# Substitutions in an antibody Fv against a DUF370 protein

The target is a DUF370 domain-containing protein from Bacillales.

Target sequence: MFIHLGGEKIIRSSELIAIFDLSMGKSSKISKQYIAEAMKNKQIEIIGEEENKSLVLTQSKVYYSPISSMTLKKRAHQLLTN

Starting Fv, numbered sequentially along each chain: VH: QVQLQQSGPGLVKPSGTLSLTCAVSGASVISGATVSWVRQSPGRGLEWIGGIYDDGTTYYSPSLKSRVTMSVDQPKNQFSLHLTSVTAADTAVYYCARINNPRVYWGQGTLVTVSS VL: DIQLTQSPSSLSVSVGDRVTITCRASQAIDSYLAWYQQKPGKAPKLLLYAANGLLSGVPSRFSGSGSGTDFTLTISSLQPEDFATYYCQHYDDPSFFGGGTKVEIK

Folding the sequences together gives this model.
């Protein structure tokens, strides 16, 4: 089962750990700390040339995606409803 | 593509107000981003001045907080810097920046000289 | 206020050398540390994010390490295009830059 992250990037749904919205203000110090810790020792991949709207955390990589966190969460949820 | 174009006077009298504007093209000035001003003086390197988040939350450098104001003009797709009561110590190259993590888009830089 | 102390303030090195630049925070900042490269007359260029997150398009000879208060930028084999000034930044609210490290040809 696969989730499209934008451009030509596709990941297995089993690799997905979390999806974060990049267009939030500084609403929570705890969320910022979690993201920074979770990015340690991971390669960072920027998908496409469009502005990033979401950050996608997986086991091995962090992706910056031009697709909104809402859209990506819907894609992930649709896989669960089959 | 996102581009930042700075404007404003390069010469300011002591005790006057330094005013700079950054025009954004290719993206919204603030939506999905943080906007910021940074300056660089000879011998002191880079100094962060302040930033505005897309929800309007604003932070300033503690050393400049009493003299600095930043603002966003969404209709003009611009953001601005005002620094009051300037002295020779405020002579620097000023950069605007638009941050869409992890990308940072920079203005061209403006040398502002404080001189009588 | 957080102070970032970079060491050394300058380096005189040769192509092919391993370069190590340190950045020490006056209090713990976790991994909220970025590294920038700046060449004369140019705006700074982001190299590393979250202390050790290498941006795509940045050469793999650049690496970062550290957490808490002590951070390191390493260039494993210096290339001619790497002669520049390097800055660490604590990207928080408020944000702070280190004093810079100028890497010069020997």
């Amino acid at each position: 089962m696969f989730i499209h992250l934008g451009g030509e990037k596709i990941i297995r749904s089993s690799e997905l750990i979390a999806i974060f919205d990049l267009s939030m203000g500084k609403s929570s110090k705890i969320s910022k700390q979690y993201i920074a810790e979770a990015m340690k020792n991971k390669q960072i991949e920027i998908i496409g040339e469009e502005e990033n709207k979401s950050l996608v955390l997986t086991q091995s990589k962090v992706y910056y995606s031009p697709i909104s966190s809402m859209t990506l969460k819907k894609r992930a949820h649709q896989l669960l409803t089959n | 593509q996102v581009q930042l174009q700075q404007s404003g006077p390069g010469l300011v009298k002591p005790s006057g107000t330094l005013s700079l504007t950054c025009a954004v093209s290719g993206a919204s000035v603030i939506s999905g981003a943080t906007v910021s001003w940074v300056r660089q003086s000879p011998g002191r390197g880079l100094e962060w001045i302040g930033g505005i988040y897309d929800d309007g939350t604003t932070y300033y450098s503690p050393s400049l907080k009493s003299r600095v104001t930043m603002s966003v003009d969404q209709p003009k797709n611009q953001f601005s810097l005002h620094l009051t009561s300037v002295t020779a110590a405020d002579t620097a190259v000023y950069y605007c920046a638009r941050i869409n993590n992890p990308r940072v888009y920079w203005g061209q830089g403006t040398l502002v000289t404080v001189s009588s | 206020d957080i102070q970032l102390t970079q060491s050394p303030s300058s380096l005189s090195v040769s192509v092919g050398d391993r370069v190590t630049i340190t950045c020490r925070a006056s209090q713990a900042i976790d991994s909220y540390l970025a590294w920038y490269q700046q060449k004369p007359g140019k705006a700074p260029k982001l190299l590393l994010y979250a202390a050790n997150g290498l941006l795509s398009g940045v050469p793999s000879r650049f690496s970062g390490s550290g957490s808490g208060t002590d951070f390191t930028l390493t260039i494993s084999s210096l290339q001619p295009e790497d002669f520049a000034t390097y800055y660490c930044q604590h990207y928080d609210d408020p944000s702070f830059f280190g004093g810079g490290t100028k890497v010069e040809i020997k």

Every structure and binding effect here is computed, not measured.

## Trial 1

Heavy D55W replaces an aspartate resting on target G25, and heavy P102Y a proline against target I46 and Y64. In brief, the prediction is far worse. The variant cannot be placed reliably on the target; one or both aromatics may be too large.

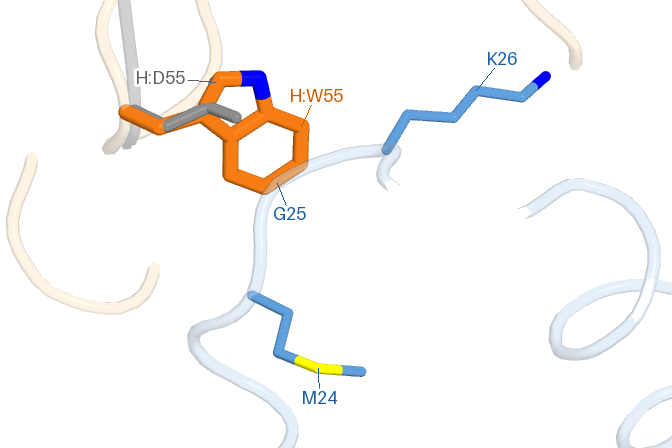
Heavy D55W overlaid on the earlier pose, with the old side chain gray, the new orange, and target M24, G25 and K26 blue. Here and below, any dashes link polar atoms that lie close in one sampled model; the text counts only contacts that most of the models share.

## Trial 2

Heavy N101P alters a residue whose backbone hydrogen-bonds to target N52. Light Y32L removes a tyrosine contacting target K32, Q33 and A36. With both in the binder, predicted affinity rises, making this the incumbent. Proline keeps the backbone bond and may stiffen CDR-H3. Leucine covers only target K32, but heavy Y53 and light D30 gain hydrogen bonds, perhaps because the target helix settles closer.

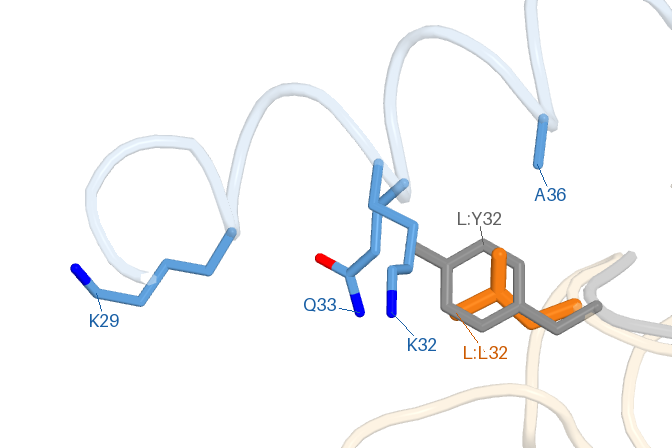
Light Y32L beside target K29, K32, Q33 and A36.

## Trial 3

Heavy D54S changes a hydrogen-bond partner of target S23, and heavy R103N an arginine bonded to the backbone of target G48 and E50. Versus the incumbent, the pair is predicted to bind about equally well and is not kept. Serine forms backbone bonds with target S23, possibly offsetting the lost arginine contacts.

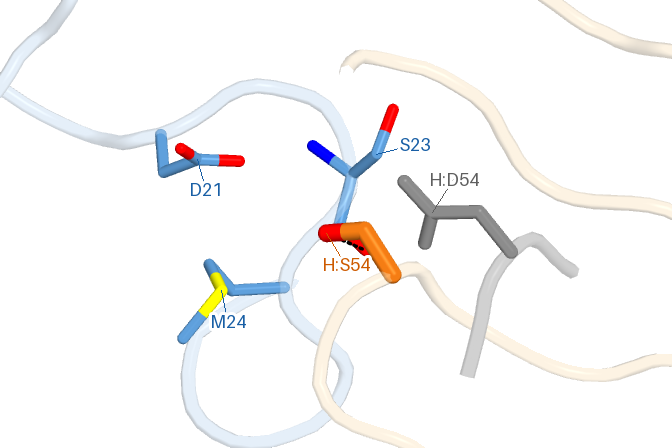
Heavy D54S beside target D21, S23 and M24.

## Trial 4

Heavy D55G removes a side chain lying on target G25, and light L32M swaps the leucine against target K32. In a word, the prediction is worse. Methionine still meets that lysine, while glycine loses contact. Lost packing or added flexibility could be responsible.

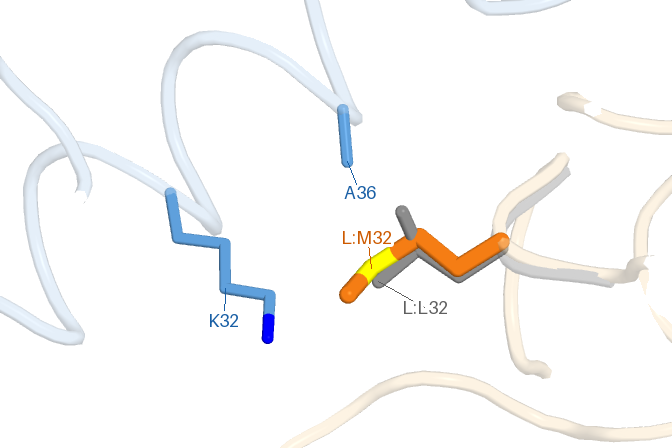
Light L32M near target K32 and A36, with the old binder overlaid on the new pose.

## Trial 5

Heavy Y53R replaces a tyrosine touching target G25 and hydrogen-bonding to target K32. Heavy R98K shortens the salt-bridge partner of target E51. Once these go in, predicted affinity falls sharply. No dependable pose emerges. Arginine may repel target K32, or lysine may bridge poorly despite conserving the charge.

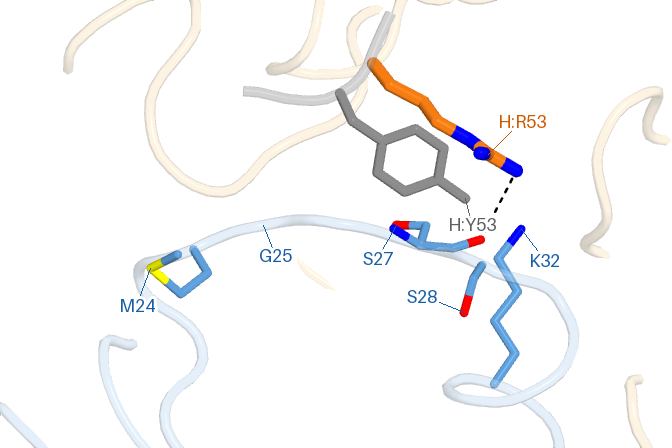
Heavy Y53R among target M24, G25, S27, S28 and K32.

## Trial 6

Heavy Y53V replaces the same tyrosine, light A50F an alanine against target A36 and M39, and light L54Y a leucine grazing target I44. Against the incumbent, modelled binding is worse. Phenylalanine adds target I35 and the new tyrosine reaches target N41 through I44. Valine meets target M24 but cannot hydrogen-bond to K32, and light Y49 leaves target M39, losses that may outweigh the gains.

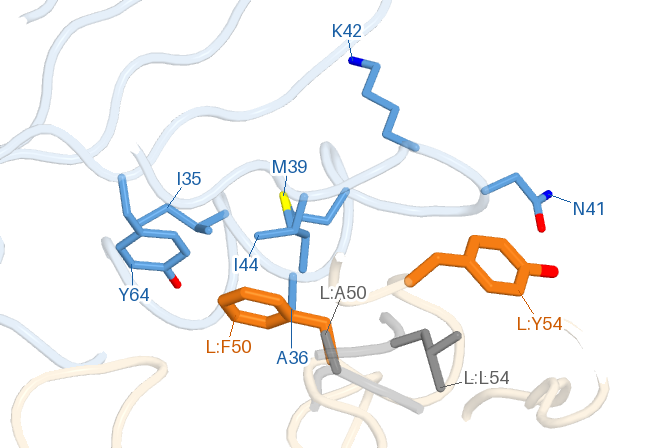
Light A50F and L54Y near target I35, A36, M39, N41 and I44.

## Trial 7

Heavy R98W, light L32F and light Y49R replace residues contacting target E51, K32 and M39, respectively. The computed verdict is much worse. No trustworthy complex is available to explain it, though tryptophan cannot form the salt bridge, and arginine probably suits a methionine neighbour less than tyrosine does.

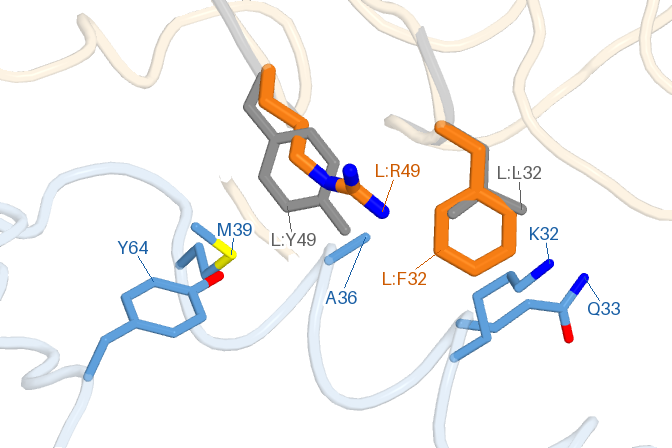
Light L32F and Y49R overlaid on the earlier pose, near target K32, Q33, A36, M39 and Y64.

## Trial 8

Light D30R reverses a charge bonded to target Q33 and close to E37. Light Y49W enlarges the ring on target M39, and light D92F replaces an aspartate skimming target K32. With all three installed, predicted affinity drops. Phenylalanine meets target K29 and Q33, but arginine and tryptophan make only glancing contacts, and light A50 loses target A36. A looser fit along the helix seems likely.

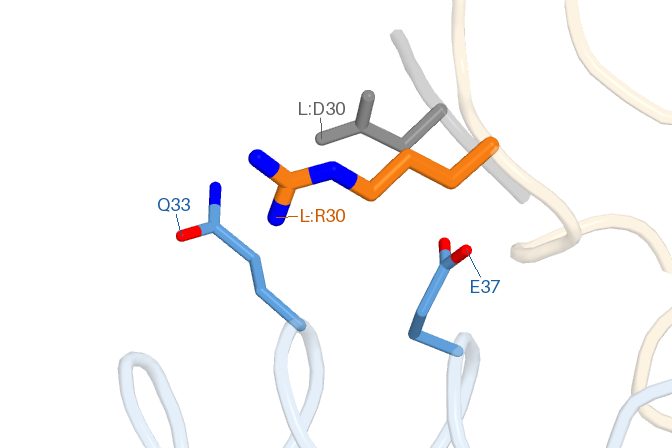
Light D30R beside target Q33 and E37.

## Trial 9

Heavy G32N and light G53A replace glycines that just brush target S23 and I44, respectively. Relative to the incumbent, the pair is predicted to bind better, and both carry forward. Alanine now rests on target I44, while asparagine stays peripheral. Heavy A27, D54 and P101 gain contacts with target E51, M24 and Y64, respectively. Added nonpolar packing or steadier loops could explain the gain.

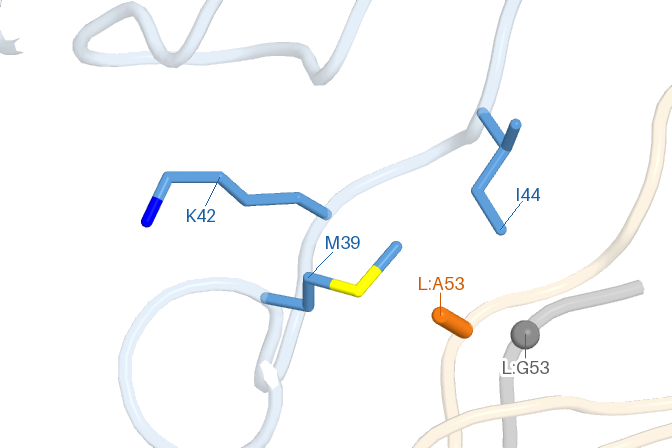
Light G53A beside target M39, K42 and I44.

## Trial 10

Heavy D54T changes a residue against target S23 and M24. Light D30G and L55Y replace residues scarcely reaching target Q33 and I44, respectively. The one-word prediction is better, and this becomes the incumbent. Threonine pairs backbone to backbone with target S23, glycine grazes target E37, and tyrosine has no lasting contact. The pairing may help, as may removing an acid near target E37, although some heavy-chain packing is lost.

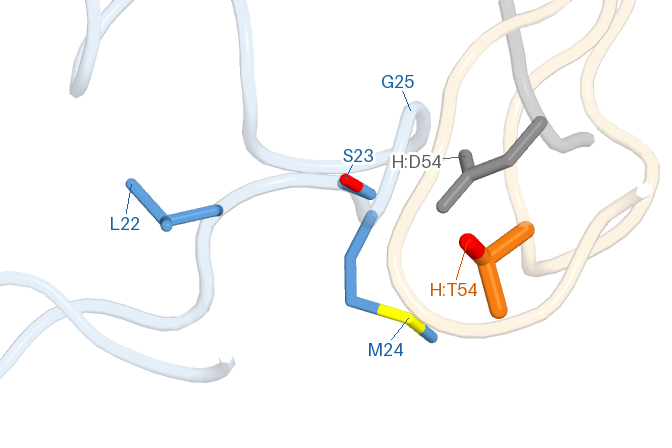
Heavy D54T beside target L22, S23, M24 and G25.

## Trial 11

Light N52S and L54I alter two CDR-L2 residues without stable target contacts. When they enter the binder, predicted affinity falls. Serine hydrogen-bonds to target N41, and isoleucine pairs with the backbone of target K42 and I44. These added contacts do not explain the decline.

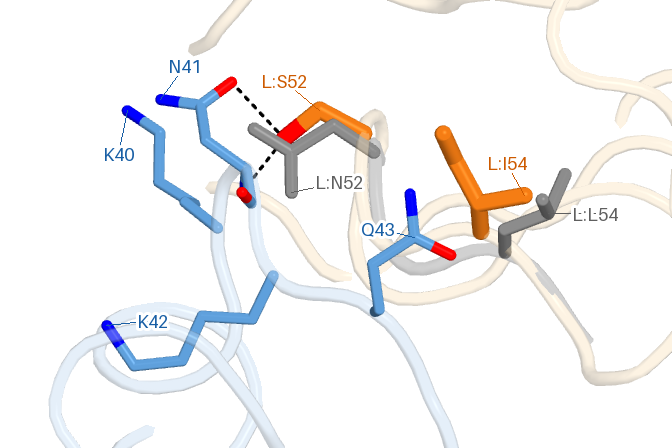
Light N52S and L54I near target K40 through Q43, with the old binder overlaid on the new pose.

## Trial 12

Light S31Y replaces a serine touching target A36 and hydrogen-bonding to E37. Heavy V35A and light L54I change residues with no persistent contact. Compared with the incumbent, expected binding is far worse. Tyrosine trades the bond to target E37 for one to K40, and the other two remain out of contact. The trade may be unfavorable, or alanine may leave a cavity within the heavy domain.

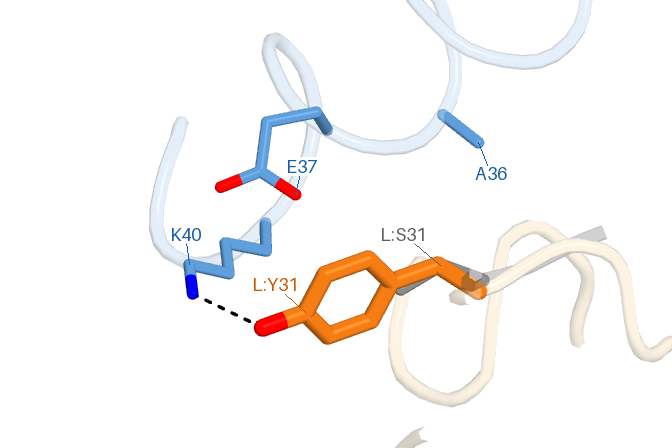
Light S31Y beside target A36, E37 and K40.

## Trial 13

Light S31Y again replaces the serine at target A36 and E37, now with light N52S and L54I at noncontacting positions. Summed up, the prediction is worse. Tyrosine bonds to target K40, and the other two repeat their trial 11 contacts, so tyrosine does not rescue that pair. The milder loss than in trial 12 suggests that heavy V35A is costly or that light N52S partly compensates.

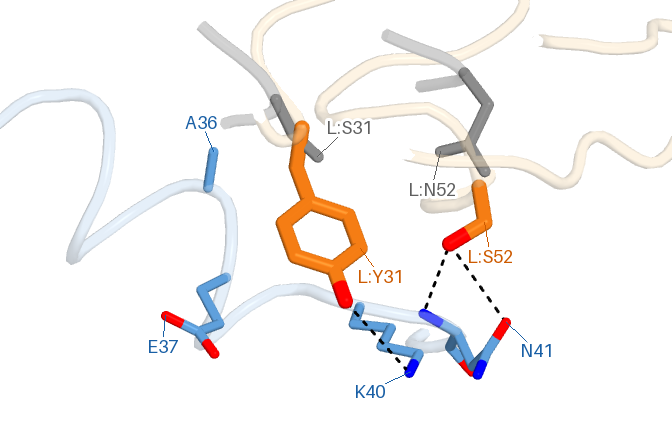
Light S31Y and N52S beside target A36, E37, K40 and N41.

## Trial 14

Heavy P102S replaces the proline on target I46 and Y64, heavy T34Y a noncontacting threonine, and light Y91L a tyrosine brushing target K32. With these in place, computed affinity falls steeply. The new tyrosine reaches target M24, and leucine stays marginal. Serine bonds to target N52 but gives up I46, while heavy N100 and P101 lose contacts with target N52, suggesting a disturbed CDR-H3.

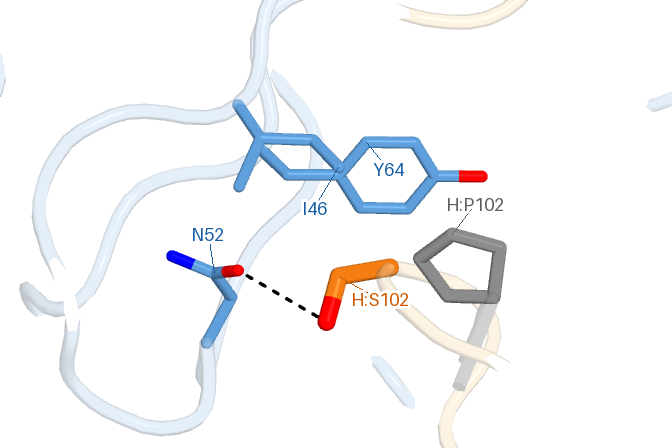
Heavy P102S beside target I46, N52 and Y64.

## Trial 15

Light L32D replaces the leucine now lying across target K32, Q33 and A36, and light P94I a proline without steady contact. Versus the incumbent, predicted binding is much worse. Aspartate only skims target A36, and isoleucine finds no partner. Heavy Y53 and light S31 lose hydrogen bonds, although light D93 gains a salt bridge to target K26. Burying a charge against the helix is probably costly.

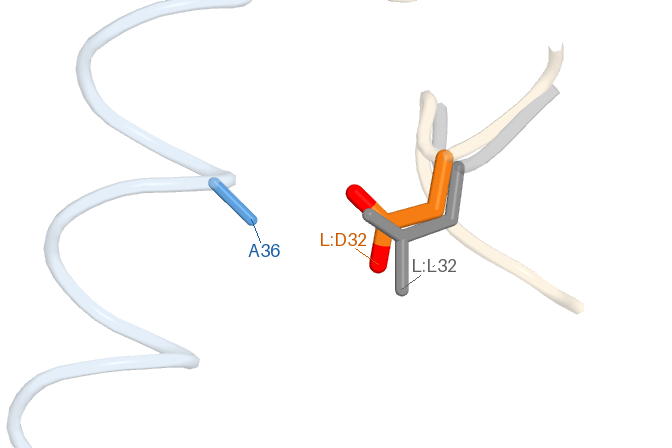
Light L32D near target A36, with the old binder overlaid on the new pose.

## Trial 16

Heavy S31G trims a serine grazing target E51, and light L54I again changes the noncontacting leucine. In a word, the computed result is worse. Glycine remains marginal, and isoleucine only brushes target K42 through I44, so contacts explain little. Every variant carrying light L54I loses ground, hinting that its β-branch suits the loop poorly, but it is never tested alone.

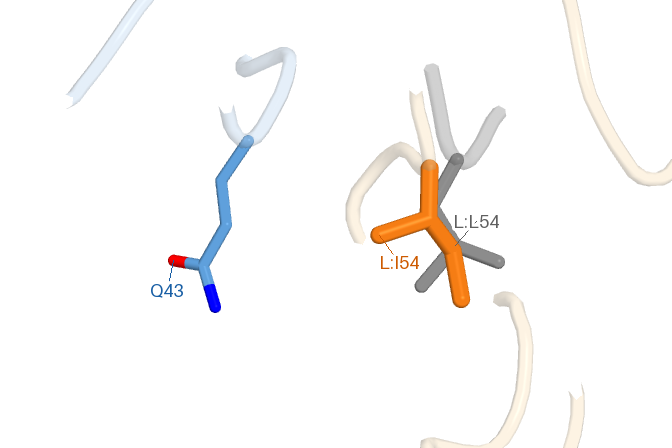
Light L54I near target Q43, with the old binder overlaid on the new pose.

## The final design and what the target wants

The best design comes from trial 10 and carries heavy G32N, D54T and N101P with light D30G, Y32L, G53A and L55Y. It is predicted to bind far better than the start, with moderate confidence in the modelled interface.

Final sequence: VH: QVQLQQSGPGLVKPSGTLSLTCAVSGASVISNATVSWVRQSPGRGLEWIGGIYTDGTTYYSPSLKSRVTMSVDQPKNQFSLHLTSVTAADTAVYYCARINPPRVYWGQGTLVTVSS VL: DIQLTQSPSSLSVSVGDRVTITCRASQAIGSLLAWYQQKPGKAPKLLLYAANALYSGVPSRFSGSGSGTDFTLTISSLQPEDFATYYCQHYDDPSFFGGGTKVEIK

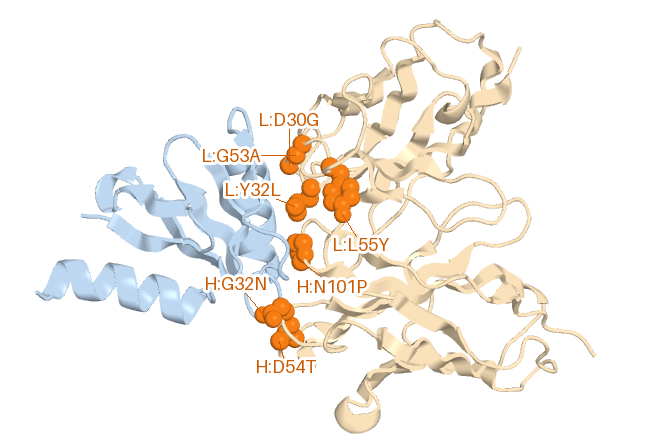
The final complex, with the target pale blue, the binder pale orange, and side chains that differ from the start as orange spheres.

Because substitutions come in groups, preferences at single positions are inferences. In CDR-H3, the predictions favor arginine at heavy 98 for target E51, and prolines at heavy 101 and 102 for target N52, I46 and Y64. Along the target loop from S23 to K26, they favor an aromatic at heavy Y53, which also bonds to target K32, a small neutral residue at heavy T54, and retaining heavy D55.

Against the target helix, they favor a small hydroxyl at light S31 for target E37, a compact hydrophobe at light L32, and light Y49 and A50 around target M39, with alanine nearby at light 53. The acids light D92 and D93 complement target K29 and K32.

The predictions disfavor replacing heavy Y53, D55, R98 or P102, putting an acid at light 32, and changing light L54. Variants adding bulk at established contacts fare poorly even when they touch more of the target, while modest changes around preserved anchors do best.